The target was growth-regulated alpha protein from sheep (Ovis aries).

Target sequence: APVVNELRCQCLQTVQGIHLKNMQSVKVTPPGPHCGQTEVIATLKTGQEVCLNPAAPMVKKIIDKMLNQASSN

Starting antibody Fv, with heavy (HC) and light (LC) chains each numbered sequentially: VH: EVQLVESGAEVKKPGSSVKVSCKASGDSLRNYGISWVRQAPGQGLEWMGGIISLFGLTNYAQKFQGRVTITADESTSTAYMELSSLRSEDTAVYYCARLTDKDDEIFETGLYMDVWGQGTTVTVSS VL: QSALTQPASVSGSLGQSVTISCTGSSSDFSDGNGLSWYQQHPGKAPNLMIYDNKRSSGVSNRFSGSKSGNTASLTISGLQAEDEADYYCSSSSPDFTSVFGGGTKLTVL

All structures and binding outcomes were computed predictions of the interface, untested by experiment.

The first mutant, with glutamate in place of HC Tyr112 in CDR-H3, was predicted to bind about as well as the starting design, which remained the template. Neither side chain touched the target steadily, and new backbone hydrogen bonds elsewhere in the loop brought no evident benefit.

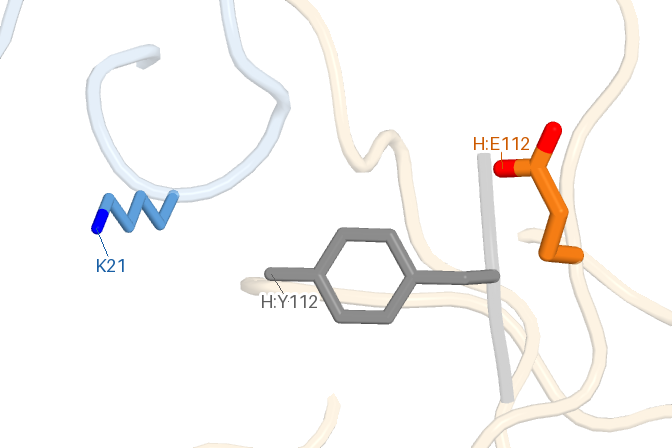
Glutamate (orange) in place of HC Tyr112 (gray), with target Lys21 (blue). Dashes in these pictures mark polar contacts in a single prediction; the description keeps to bonds found in a majority of the models.

Serine in place of HC Glu105 and valine in place of HC Phe107, both in CDR-H3, together made a poorer predicted binder. The valine packed against target Val15, but HC Asp101 lost its hydrogen bond to the target Leu20 backbone and LC Phe96 no longer packed against target Met58. These losses may have outweighed the new CDR-H3 contacts, although neither mutation could be blamed individually.

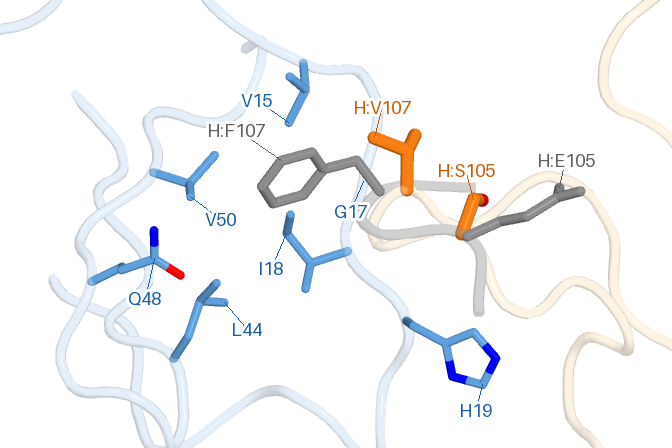
Serine and valine in place of HC Glu105 and Phe107, with target Val15, Gly17 and His19.

Tryptophan in place of HC Thr100 in CDR-H3, with leucine in place of LC Pro94 in CDR-L3, was predicted to diminish binding. The threonine had made no steady contact and the proline had only grazed target Met58. The mutant could not be placed reliably, so its contacts offered no explanation.

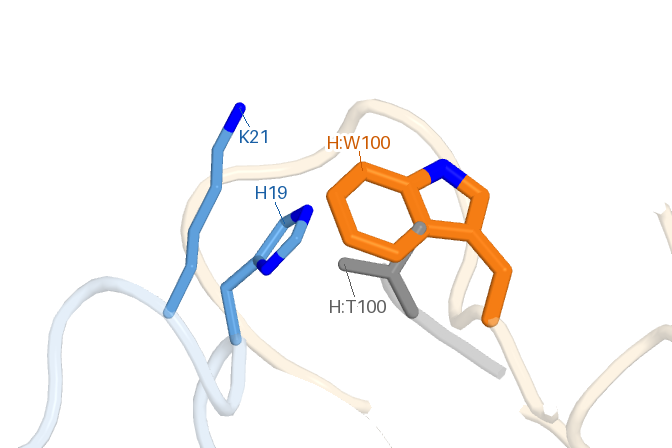
Tryptophan in place of HC Thr100, with target His19 and Lys21.

Isoleucine in place of LC Asp95 in CDR-L3 gave a better predicted binder, which became the template. Both residues lay against target Pro57 and Lys61. The proline ring and the hydrocarbon stem of the lysine probably suited an aliphatic neighbour better than a carboxylate that formed no salt bridge.

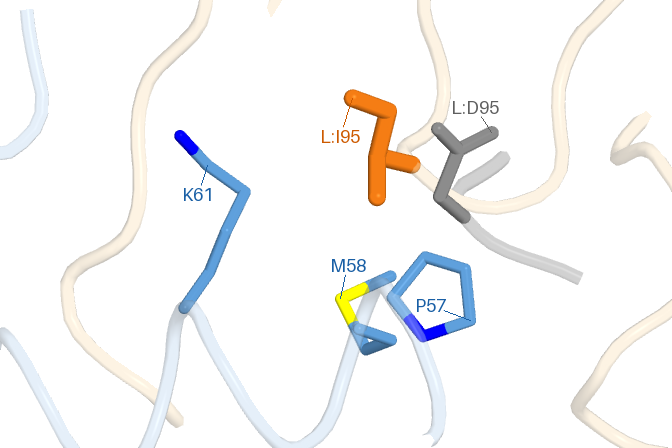
Isoleucine in place of LC Asp95, with target Pro57, Met58 and Lys61.

With tyrosine in place of HC Thr58 in CDR-H2, predicted binding hardly changed, and the template was kept. Neither residue engaged the target steadily, and new contacts from HC Glu105 to target Gly17, Ile18 and His19 made no apparent difference.

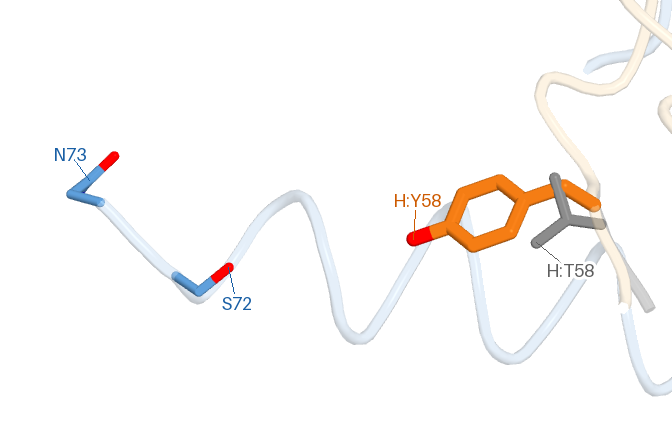
Tyrosine in place of HC Thr58, with target Ser72 and Asn73.

A mutant carrying leucine in place of HC Thr58 and serine in place of HC Glu108 was a far poorer predicted binder. The leucine merely brushed target Lys61, while the short serine lacked the glutamate's packing against target Gln16. HC Phe107 also lost its packing against target Met58, suggesting that the pair unsettled CDR-H3.

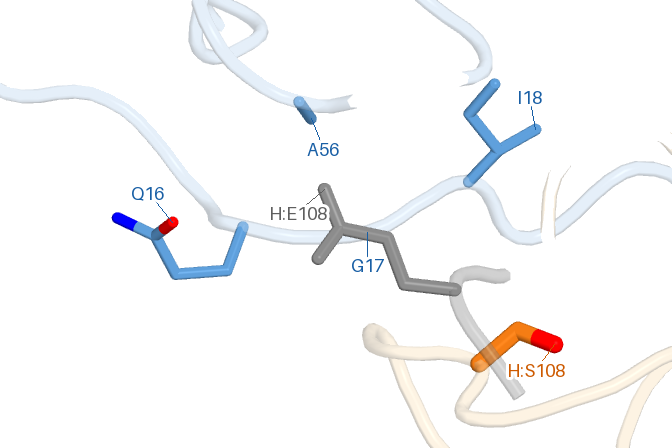
Serine in place of HC Glu108, with target Gln16, Gly17 and Ile18.

Tryptophan in place of LC Ile95 was predicted to diminish binding sharply. Isoleucine had rested on target Pro57 and Lys61, whereas the mutant had no dependable binding mode. The indole may have been too bulky, implying that size mattered here alongside hydrophobicity.

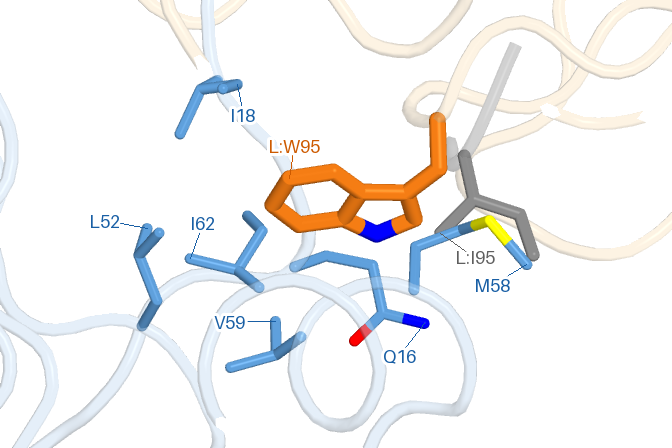
Tryptophan in place of LC Ile95, with the old binder overlaid on the new pose and target Ile18, Met58 and Ile62 shown.

Phenylalanine in place of HC Tyr32 in CDR-H1, combined with glycine in place of HC Glu105, was predicted to boost binding, and both entered the template. Either ring only grazed target Leu20. The glycine lay lightly along target Gly17 to His19, whereas the glutamate had made no steady contact. Nearby, HC Ile106 gained packing against target Met58 and HC Glu108 a hydrogen bond to the target Gly17 backbone. Glycine may have let the loop settle closer, but neither mutation was tested alone.

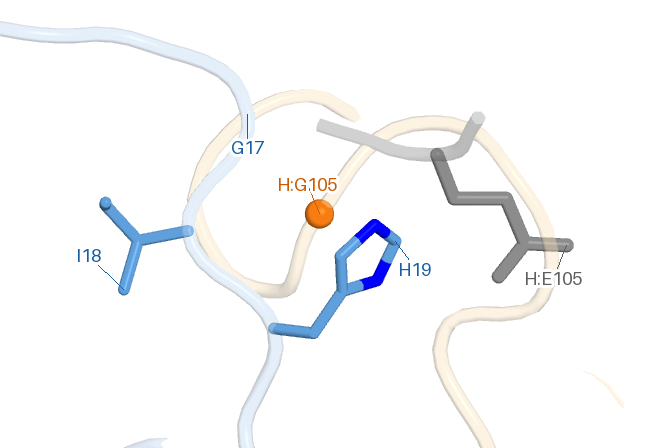
Glycine in place of HC Glu105, with the old binder overlaid on the new pose and target Gly17, Ile18 and His19 shown.

Tyrosine in place of HC Asp101 in CDR-H3 made a far poorer predicted binder. The aspartate had packed against target His19 and hydrogen-bonded to it and to the target Leu20 backbone. A large ring probably could not reproduce this compact polar network, and no reliable complex emerged.

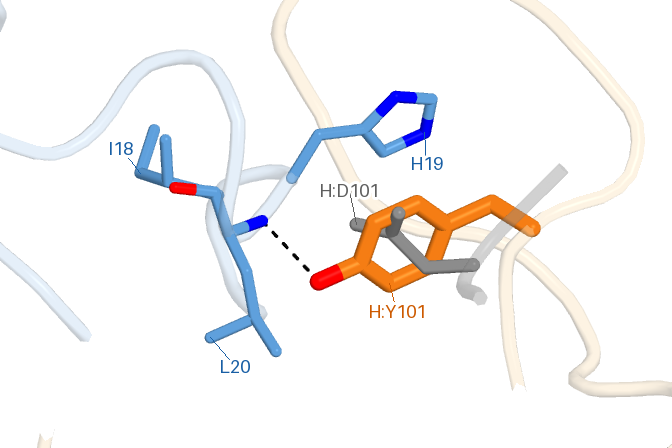
Tyrosine in place of HC Asp101, with target Ile18, His19 and Leu20.

Restoring glutamate in place of HC Gly105 and aspartate in place of LC Ile95 produced a much poorer predicted binder. The glutamate hydrogen-bonded to target Gln16 and the aspartate kept isoleucine's partners. However, HC Ile52 lost its packing against target Met58, as did HC Leu54 against target Leu20 and Met23, so weakened hydrophobic contact in CDR-H2 was a plausible contributor.

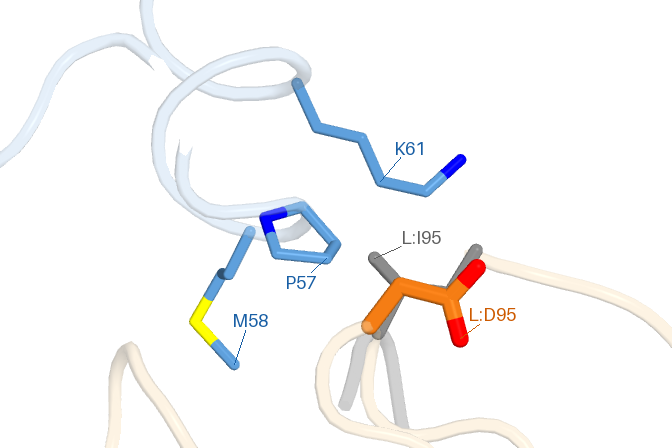
Aspartate in place of LC Ile95, with target Pro57, Met58 and Lys61.

Asparagine in place of HC Gly105, with aspartate in place of LC Ile95, was predicted to diminish binding greatly. The asparagine hydrogen-bonded to the target Gln16 backbone, but the aspartate no longer rested on target Pro57, and HC Ile106, Phe107 and Glu108 each lost packing. As in the previous mutant, a new polar contact seemed too little to offset the packing lost elsewhere.

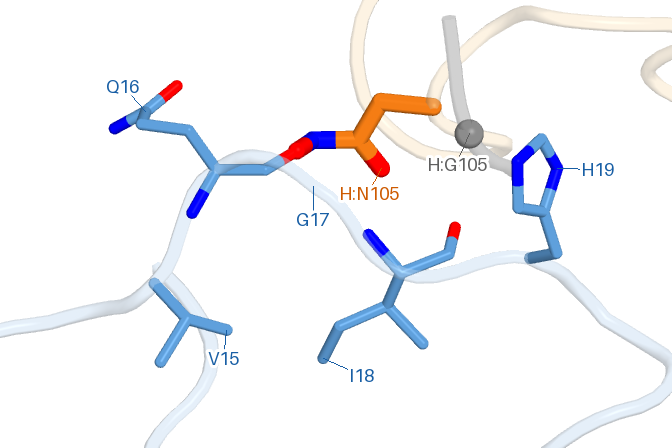
Asparagine in place of HC Gly105, with target Gln16 and Gly17.

Leucine in place of HC Gly105 gave a poorer predicted binder. It packed against target Gln16 to Ile18, but HC Leu54 and Asp101 lost contacts with target Leu20, as did HC Phe55 with target Met58. Added bulk here apparently disturbed more valuable interactions.

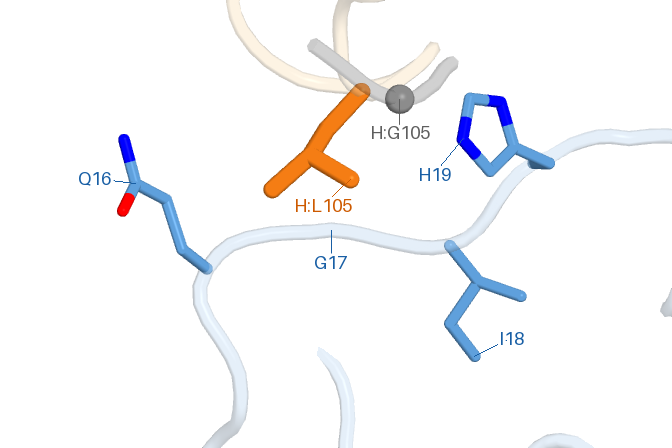
Leucine in place of HC Gly105, with target Gln16, Gly17 and Ile18.

Glutamine in place of HC Asp101, with leucine in place of HC Gly105, was predicted to diminish binding. Glutamine retained hydrogen bonds to target His19 and Leu20, but HC Leu54 lost packing and HC Ile106 lost its backbone hydrogen bond to target Ile18. Since leucine alone was unfavourable, glutamine's effect remained uncertain.

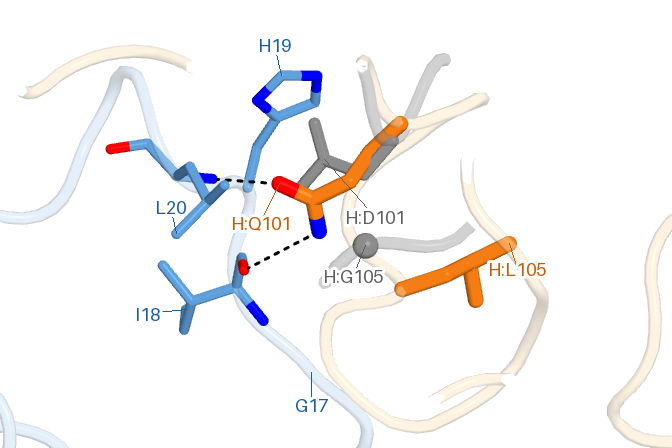
Glutamine and leucine in place of HC Asp101 and Gly105, with target Gly17 to Leu20.

Glutamine in place of HC Asp104 in CDR-H3 yielded a slightly better predicted binder and the new template. Both residues only skimmed target Gly17 and His19, so the contacts did not explain the gain.

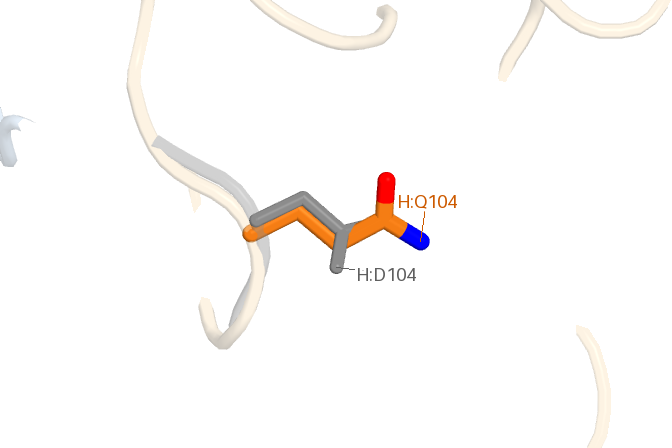
Glutamine in place of HC Asp104, with no target residue near enough to draw.

Aspartate in place of HC Asn31 in CDR-H1 and glutamine in place of HC Glu108 left predicted binding about level and were not retained. The aspartate turned a hydrogen bond to target Lys45 into a salt bridge, while glutamine preserved the contacts with target Gln16 and Gly17.

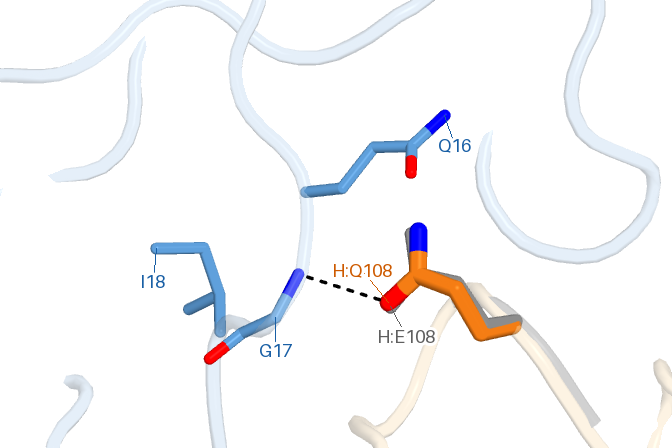
Glutamine in place of HC Glu108, with target Gln16, Gly17 and Ile18.

Histidine in place of HC Arg30 in CDR-H1, with leucine in place of LC Phe96 in CDR-L3, gave a comparable predicted binder, and the template stood. Histidine added contacts with target Met23 and Gln24, perhaps offset by looser packing of the leucine, HC Phe55 and HC Ile106 against target Met58.

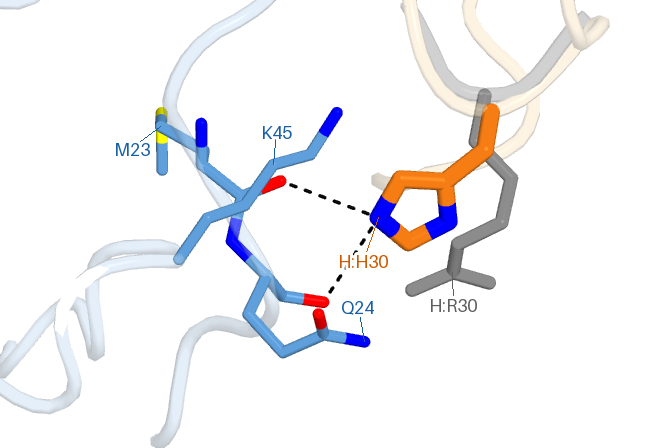
Histidine in place of HC Arg30, with target Met23, Gln24 and Lys45.

The best design carried HC Phe32, Gln104 and Gly105 with LC Ile95, and was a far better predicted binder than the start: VH: EVQLVESGAEVKKPGSSVKVSCKASGDSLRNFGISWVRQAPGQGLEWMGGIISLFGLTNYAQKFQGRVTITADESTSTAYMELSSLRSEDTAVYYCARLTDKDQGIFETGLYMDVWGQGTTVTVSS VL: QSALTQPASVSGSLGQSVTISCTGSSSDFSDGNGLSWYQQHPGKAPNLMIYDNKRSSGVSNRFSGSKSGNTASLTISGLQAEDEADYYCSSSSPIFTSVFGGGTKLTVL

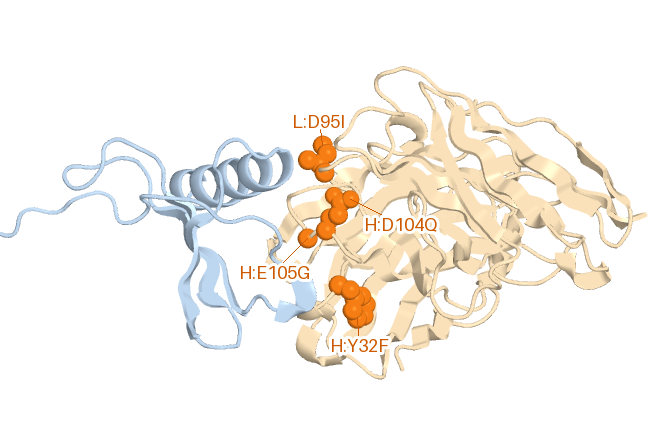
The final complex, with the target pale blue, the binder pale orange and mutated side chains as orange spheres.

The predictions favoured hydrophobic side chains at HC Ile52, Leu54, Phe55, Ile106 and Phe107, covering the target surface around Leu20, Met23, Met58 and Ile62. They also favoured the compact hydrogen-bonding HC Asp101 at target His19, glycine at HC position 105, a mid-sized aliphatic residue at LC position 95 against target Pro57 and Lys61, and probably a long polar residue at HC position 108 beside target Gln16. They disfavoured large aromatics at HC position 101 or LC position 95, and bulk at HC position 105 that gained local contacts at the expense of the hydrophobic centre.